The starting design is a 69-residue minibinder that rests against a DUF5675 domain-containing protein from Desulfobacula sp., using its third helix, the following loop and the start of its fourth helix. Every structure and effect described here is a prediction, with no binding measurement behind it.

Target sequence: MIIELRRLEKTDKCIIGSLQIDDLEAYSTLENPDLENQRFISCIPPATYLCRRTTSPKFGETFEISVPDRDHILFHAGNTAKDTSGCILIGDHTGWLNGDRAVLSSRKAVKRFMAALADVDHFTIKITEDFGDDHS

Starting binder sequence: QFEDTLDRTLRILRSASPEERDRFLDRLRTEPGEDVLAAFMNKHGLPSLIDFSEEEVRRMIREIIERMQ

Folding the sequences together gives this model.
């Protein structure tokens, strides 16, 4: 099973991407901006990570991403960067909420994501960047 | 937290113009009404919908529509 997050757009407030499970399922994503992997405010570095099924008191059943020097990096519902402190938000599509870049229909999208992985206890995610401009 | 958020939402809607209120209620009835409500919560500094269960969010939408017509 191949699961890839491709980061496609960045602003000073967030990163928008596409999460794909094999060639079958795709989702929009939103993360915090890249702030050097700082706890609570940054997205995680682009790399390959192990994800394991877990139950969050706040978000219920999901997967946790095993990231060096970070804790509680989950996939969960939410719309804008204000809803996350380093986690990956999942939506059906992208848009705006009152001028804030967002992912939309997030709870429905998380349900579809978890249903696609219903028989999966763990997986590997590959996080890559393709912003269309390369300044470093 | 549910009841406080609902009461604050109703108070804001009651003080809005009739046109703004009616437009919001029309949009809230359609899918995806959760996105309409999320935008409202964001605009007014109310708790994010991730703080509520799915059932609570559905109930909140239903209660707003019923009480505001």
């Amino acid at each position: 099973m191949i699961i890839e997050l491709r980061r496609l757009e960045k602003t000073d407030k967030c990163i928008i991407g596409s999460l794909q499970i094999d060639d079958l399922e795709a989702y929009s994503t939103l993360e915090n901006p890249d702030l050097e992997n700082q706890r609570f405010i940054s997205c995680i570095p682009p790399a390959t990570y192990l994800c394991r099924r877990t139950t969050s008191p706040k978000f219920g059943e999901t997967f946790e991403i095993s990231v060096p020097d970070r804790d509680h990096i989950l996939f969960h519902a939410g719309n804008t960067a204000k809803d996350t402190s380093g986690c990956i938000l999942i939506g059906d599509h992208t848009g705006w909420l009152n001028g804030d870049r967002a992912v939309l229909s997030s709870r429905k999208a998380v349900k579809r994501f978890m249903a696609a992985l219903a028989d999966v206890d763990h997986f590997t995610i590959k996080i890559t960047e393709d912003f269309g401009d390369d300044h470093s | 937290q549910f009841e406080d958020t609902l009461d604050r939402t109703l108070r804001i809607l009651r003080s809005a113009s009739p046109e703004e209120r009616d437009r919001f209620l029309d949009r809230l009835r359609t899918e995806p009404g959760e996105d309409v409500l999320a935008a409202f919560m964001n605009k007014h500094g109310l708790p994010s919908l991730i703080d509520f269960s799915e059932e609570e969010v559905r109930r909140m939408i239903r209660e707003i529509i019923e009480r505001m017509q």

On the binder's third helix, Glu34 lies against target Arg107 and forms a salt bridge with it. Asp35 touches target Leu104 and hydrogen-bonds to Ser105, and the backbone of Ala39 bonds to target Asn98. In the binder's loop, Ser48 hydrogen-bonds to target Asp83, Ile50 nestles against target Phe59 and Asp83, and Asp51 pairs with target Lys58. The backbones of binder Leu49 and Phe52 hold target Arg107. On the fourth helix, Glu54 pairs with target Lys111, while binder Arg58 brings a like charge near that lysine. All replacements are in the binder, and the starting design is the initial running best.

Design 1 combines Asp35→Glu, Ala39→Ser and Leu49→Met, and ranks lower than the start. It has no reliable placement on the target, so its new contacts are unknown. The longer glutamate may overshoot the bonds that aspartate makes to target Ser105.

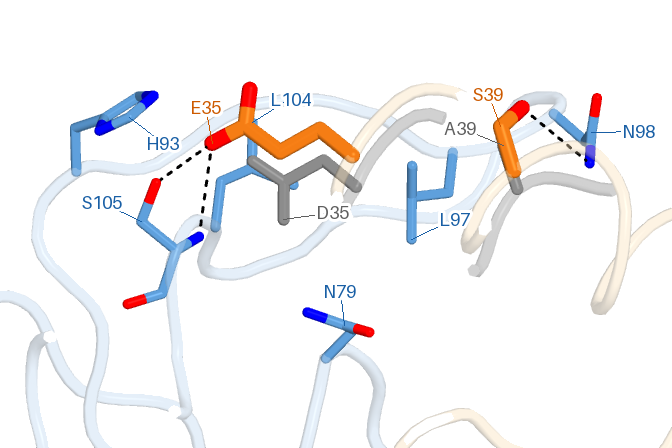
Asp35→Glu and Ala39→Ser near target Asn98, Leu104 and Ser105, with old side chains gray, new ones orange and target residues blue. The close-ups each come from a single predicted structure, whose polar contacts are dashed; the text counts only contacts that most of the models share.

Design 2, with Glu34→Gln, Leu49→Ala and Asp51→Tyr, underperforms in silico. Its pose is uncertain, but removing the charges that face target Arg107 and Lys58 plausibly makes it a poorer match for this basic surface.

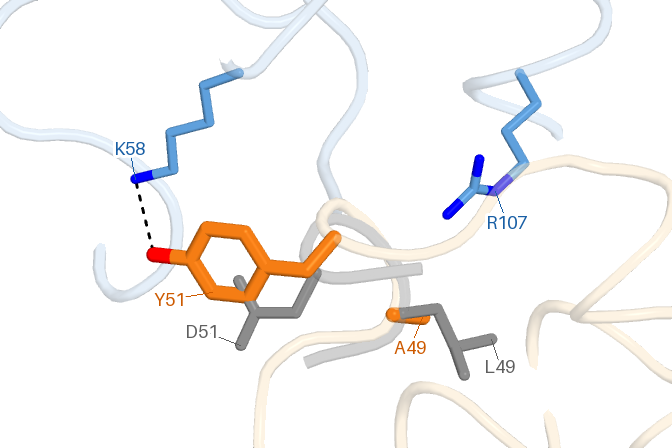
Asp51→Tyr and Leu49→Ala with target Lys58 and Arg107.

In design 3, Glu34→Lys, Ile50→Val and Ser53→Phe are expected to hurt badly. No dependable complex emerges. Lysine could repel target Arg107, valine offers target Phe59 less nonpolar surface, and phenylalanine adds bulk where serine only grazes Arg107.

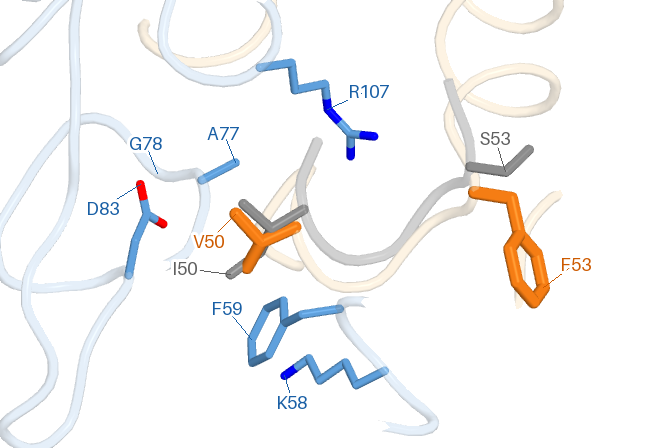
Ile50→Val and Ser53→Phe beside target Phe59, Asp83 and Arg107.

Design 4 pairs Ser48→Lys with Ile50→Asn and is predicted to impair binding severely. The binder cannot be placed with confidence. Lysine might in principle pair with target Asp83, but it is much longer than the serine bonded there, and polar asparagine is probably a poor partner for the ring of target Phe59.

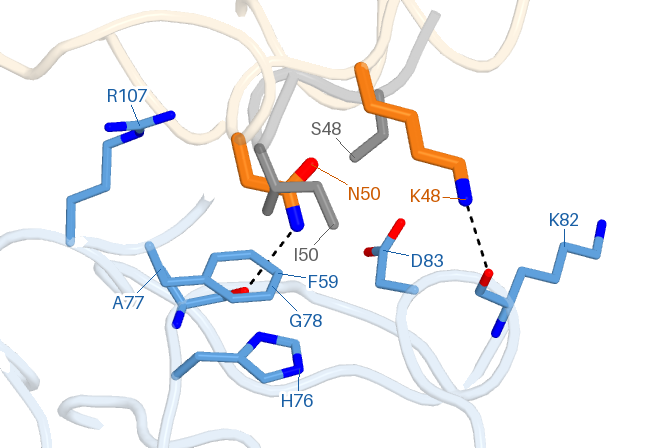
Ile50→Asn and Ser48→Lys near target Phe59, Lys82 and Asp83.

With Glu34→Lys, Ser48→Ala and Glu54→Asp, design 5 ranks far lower. Its pose is unresolved. Aspartate keeps the charge that faces target Lys111, so likelier causes are the charge reversal beside target Arg107 and the loss of the hydroxyl that bonds to target Asp83.

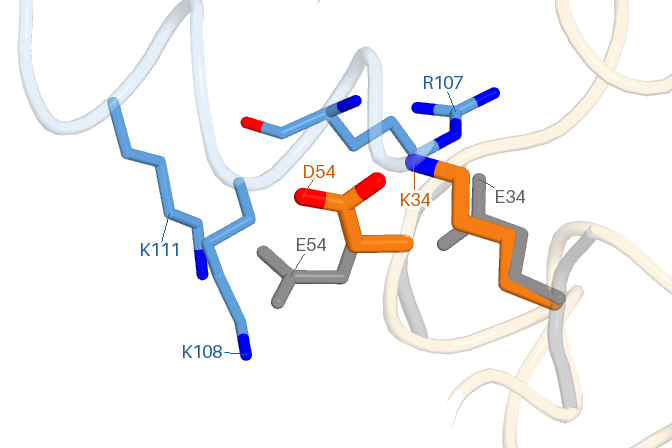
Glu54→Asp and Glu34→Lys, laid onto the earlier design's pose, with target Arg107, Lys108 and Lys111.

Design 6 introduces Ser48→Pro, Leu49→Pro and Glu54→Tyr, which together are expected to reduce affinity. The model settles on no clear arrangement. Consecutive prolines may distort the loop that holds target Arg107, and tyrosine cannot supply a salt bridge to target Lys111.

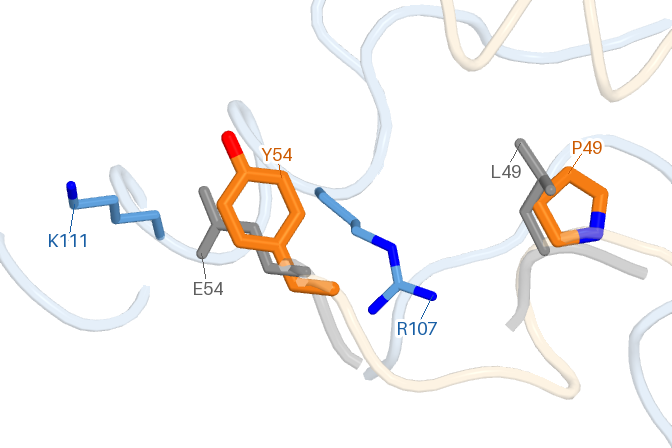
Glu54→Tyr and Leu49→Pro beside target Arg107 and Lys111.

Glu34→Ala, Asn42→Ser and Val57→Ser make design 7 underperform in silico. Its docking is uncertain. Alanine gives up the charge near target Arg107, whereas the old Asn42 and Val57 only brush the target, so their contacts explain little.

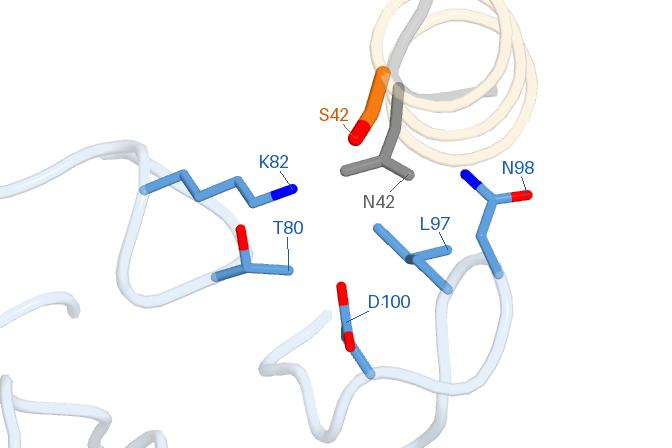
Asn42→Ser among target Thr80, Lys82, Leu97, Asn98 and Asp100.

Design 8 carries Ala39→Tyr, Lys43→Ile and Ser48→Arg, and is expected to hurt binding. It too lacks a trustworthy pose. Position 39 is close enough for its backbone to bond to target Asn98, so tyrosine may crowd the site, and arginine may be too long to take over serine's bond to target Asp83.

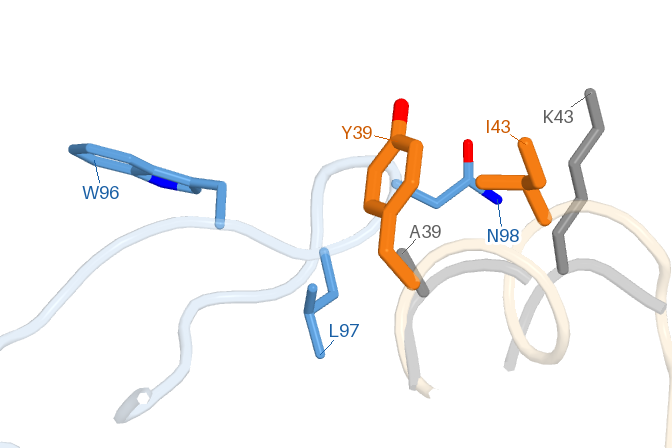
Ala39→Tyr and Lys43→Ile near target Trp96, Leu97 and Asn98.

For design 9, Glu34→Leu, Asp35→Gly and Leu49→Val are expected to reduce affinity sharply. The complex is poorly defined. The third helix loses the acidic groups that engage target Arg107 and Ser105, and glycine leaves no side chain to rest on target Leu104.

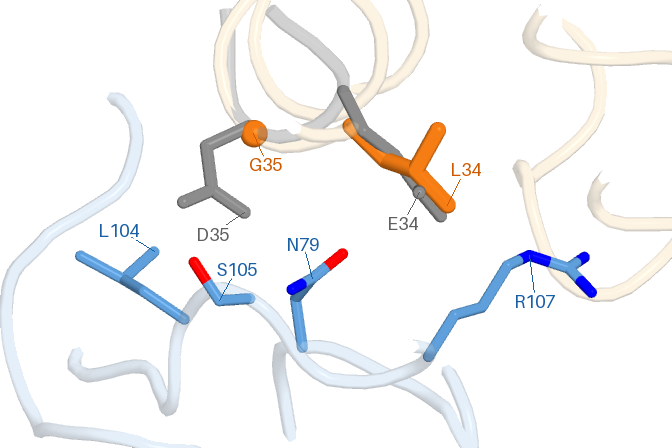
Asp35→Gly and Glu34→Leu, laid onto the earlier design's pose, with target Leu104, Ser105 and Arg107.

Design 10, bearing Asp51→Ala and Glu54→Phe, ranks far below the running best. No convincing placement is found. Neither new residue can keep the salt bridges to target Lys58 and Lys111, which suggests that at least one of these acids matters.

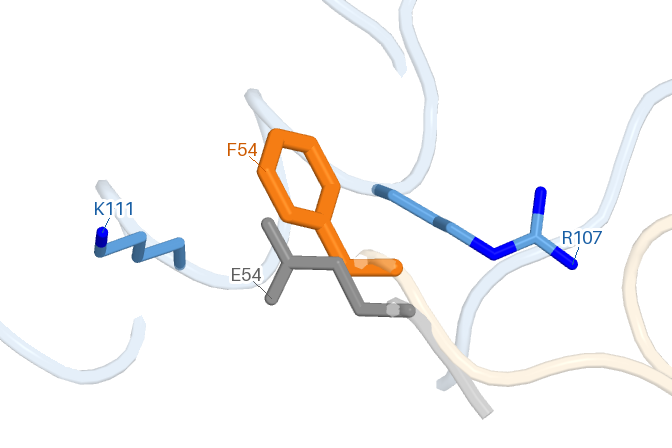
Glu54→Phe next to target Arg107 and Lys111.

Design 11 makes Pro32→Glu and Glu34→Asp and ranks about level with the start, which stays the running best. Proline skims target Ser105, while the new Glu32 finds no lasting partner. The shorter Asp34 only just reaches target Arg107 and loses the salt bridge, but binder Glu31 gains one with target Lys108, perhaps in compensation.

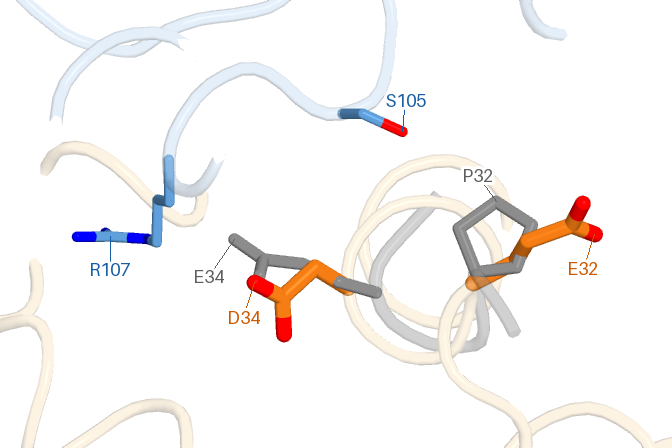
Glu34→Asp and Pro32→Glu near target Ser105 and Arg107.

In design 12, Arg11→Ala, Pro32→Glu and Ala39→Gly are predicted to improve binding greatly, and it becomes the running best. The contacts do not explain the gain. Position 11, on the first helix, has no stable contact before or after, and Glu32 again has none. Gly39 lightly touches target Leu97 and Asn98 without alanine's backbone bond. Binder Glu34 keeps its salt bridge but no longer lies against target Arg107, and binder Asp35 keeps only its bond to the backbone of target Ser105, along with its Leu104 contact. Glycine may let the helix settle more comfortably, but no replacement can be credited alone.

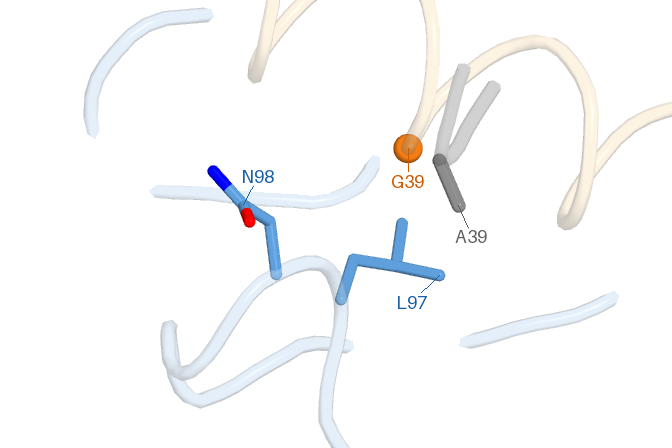
Ala39→Gly beside target Leu97 and Asn98.

Design 13 adds Glu34→Asp and Val57→Met to design 12 and underperforms by a wide margin in silico. Its pose is unreliable. Aspartate may fall short of target Arg107, but it was tolerated in design 11, so the longer methionine near the same arginine is also suspect.

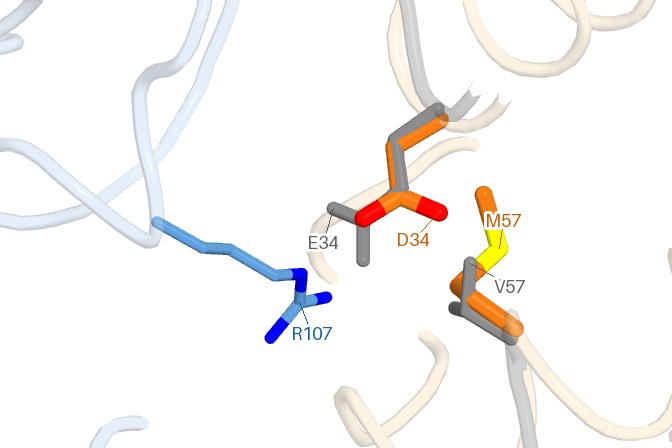
Glu34→Asp and Val57→Met around target Arg107.

Design 14 brings Asp35→Glu, Ile50→Ala and Phe52→Leu, which are expected to hurt considerably. The binding mode is unclear. In the running best, Ile50 fits against target Lys58, Phe59 and Asp83, a space that alanine would leave largely empty. Glutamate may again misplace the bond to target Ser105.

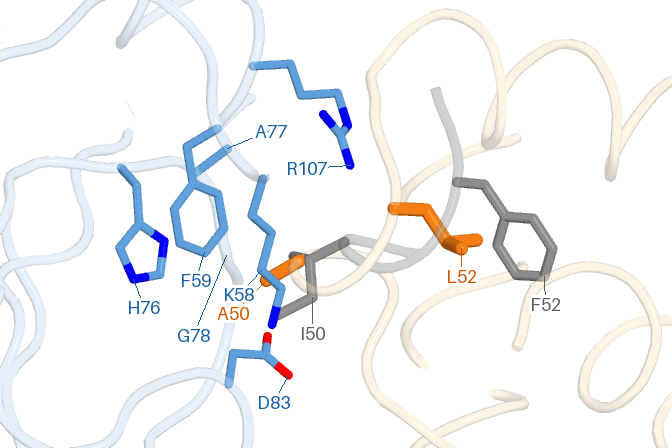
Ile50→Ala and Phe52→Leu with target Lys58, Phe59, Asp83 and Arg107.

With Ile50→Thr and Phe52→Asp, design 15 is predicted to impair binding heavily. It yields no credible pose. Threonine is smaller and more polar than the isoleucine against target Phe59. Phe52 bonds to target Arg107 through its backbone, so its ring may serve to shape the loop in a way aspartate cannot.

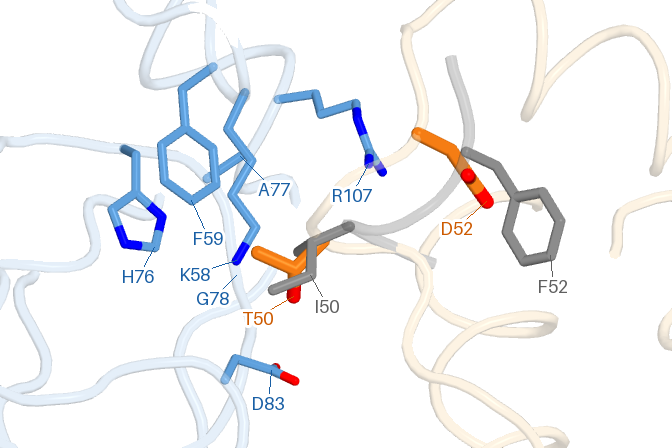
Ile50→Thr and Phe52→Asp near target Lys58, Phe59, Asp83 and Arg107.

Design 16, with Lys43→Ile and Asp51→Glu, ranks much lower. Ile43 leans on target Asn98 as lysine does in the running best, and Glu51 preserves the salt bridge to target Lys58. Binder Glu34 loses its salt bridge to target Arg107, but that hardly accounts for so large a drop.

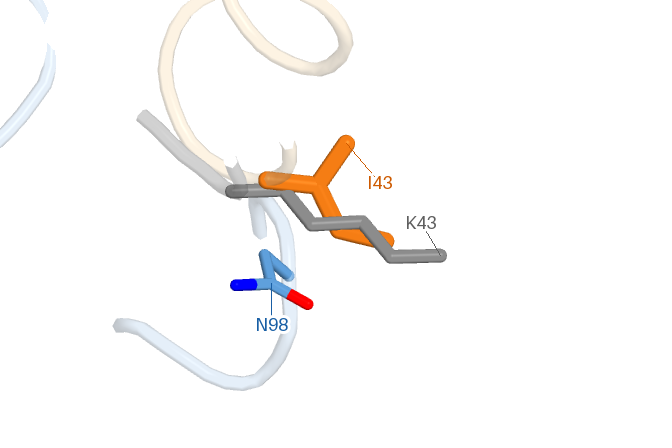
Lys43→Ile against target Asn98.

Glu34→Pro and Asp35→Glu in design 17 are expected to reduce affinity markedly. The binder's position is left in doubt. Proline removes the charge facing target Arg107 and may disturb the third helix, while glutamate lengthens the side chain fitted against target Leu104 and Ser105.

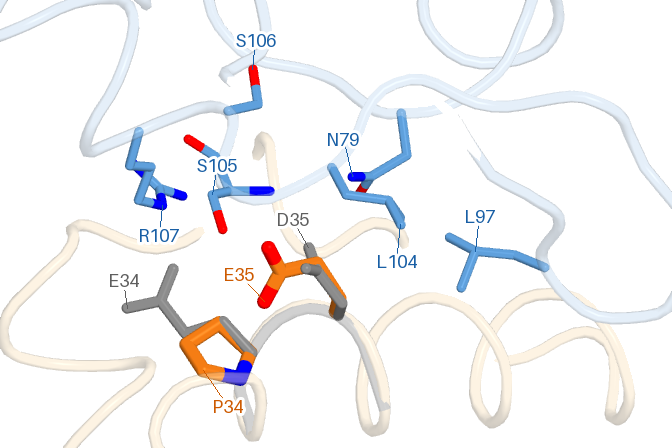
Asp35→Glu and Glu34→Pro, laid onto the earlier design's pose, with target Leu104, Ser105 and Arg107.

Design 18 combines Asn42→Gln with Glu54→Asp and outperforms design 12 in silico, taking over as the running best. In design 12, Asn42 hydrogen-bonds to target Asn98. The longer glutamine reaches target Thr80 and Asp83 instead, and the backbone of binder Gly39 now bonds to Asn98. Asp54 forms salt bridges with both target Arg107 and Lys111, where glutamate engages only the lysine. These gains appear to outweigh the loss of binder Glu34's salt bridge to Arg107. Asp54 also appears in the much lower-ranked design 5, so any benefit depends on its context.

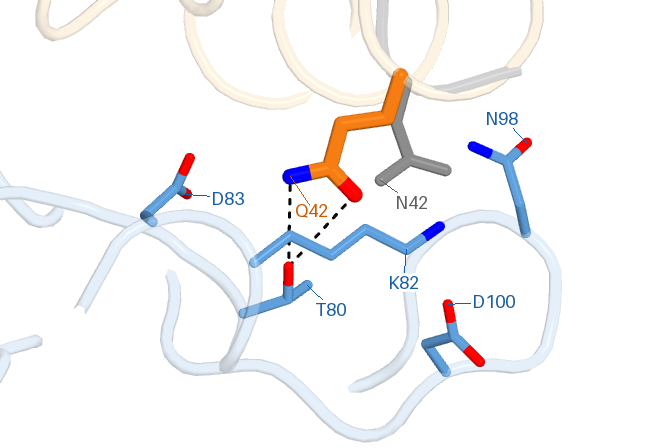
Asn42→Gln among target Thr80, Lys82, Asp83, Asn98 and Asp100.

Design 19 applies Gly39→Ala, Phe52→Leu and Asp54→Glu to design 18 and ranks far lower. The backbone bonds from position 39 to target Asn98 and from position 52 to target Arg107 persist. However, Glu54 pairs only with target Lys111, and binder Gln42 leaves target Thr80 and Asp83 for Asp100. Undoing these features of design 18 may explain the decline, though the replacements cannot be separated.

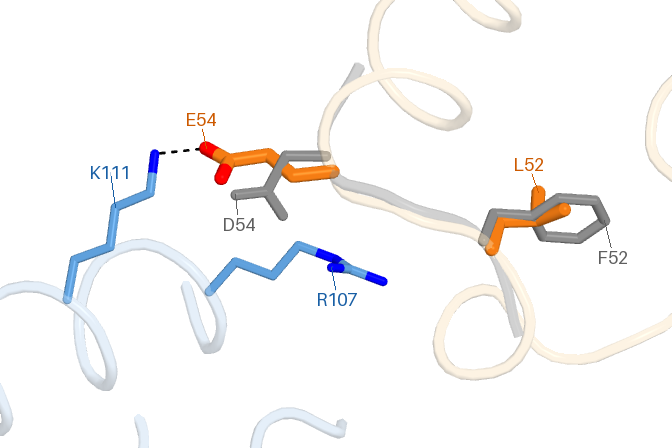
Asp54→Glu and Phe52→Leu beside target Arg107 and Lys111.

The best design overall is design 18, which carries Arg11→Ala, Pro32→Glu, Ala39→Gly, Asn42→Gln and Glu54→Asp. It ranks far above the start, and its interface is predicted with confidence.

Final binder sequence: QFEDTLDRTLAILRSASPEERDRFLDRLRTEEGEDVLAGFMQKHGLPSLIDFSDEEVRRMIREIIERMQ

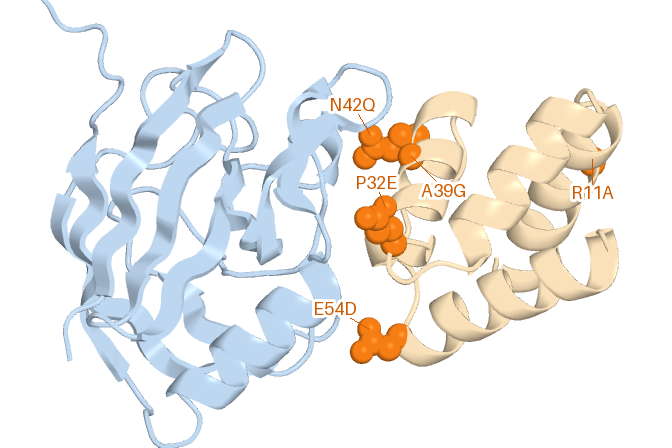
The whole final complex, with the target pale blue, the binder pale orange and side chains that differ from the start as orange spheres.

For this target, the predictions favor short acidic side chains facing the basic residues: binder Asp51 at target Lys58, and binder Asp54 between target Arg107 and Lys111. They favor a nonpolar anchor, Ile50, against target Lys58, Phe59 and Asp83, within a loop whose Leu49 and Phe52 present backbone groups to Arg107. Hydrogen bonds complete the interface, with binder Ser48 at target Asp83, binder Gln42 at target Thr80 and Asp83, and the backbone of the small Gly39 at target Asn98. Binder Asp35 bonds to target Asn79 and Ser105 while resting on Leu104. The salt bridge from binder Glu34 appears dispensable when Asp54 engages Arg107, and the like charge of binder Arg58 near target Lys111 remains untested.

The predictions disfavor designs with lysine at binder position 34, a lengthened or removed acid at 35, bulk at 39, a smaller or more polar residue at 50, uncharged residues at 51 or 54, or replacements of Ser48, Leu49 or Phe52. Because every design changes several residues at once, these preferences are inferred from combinations.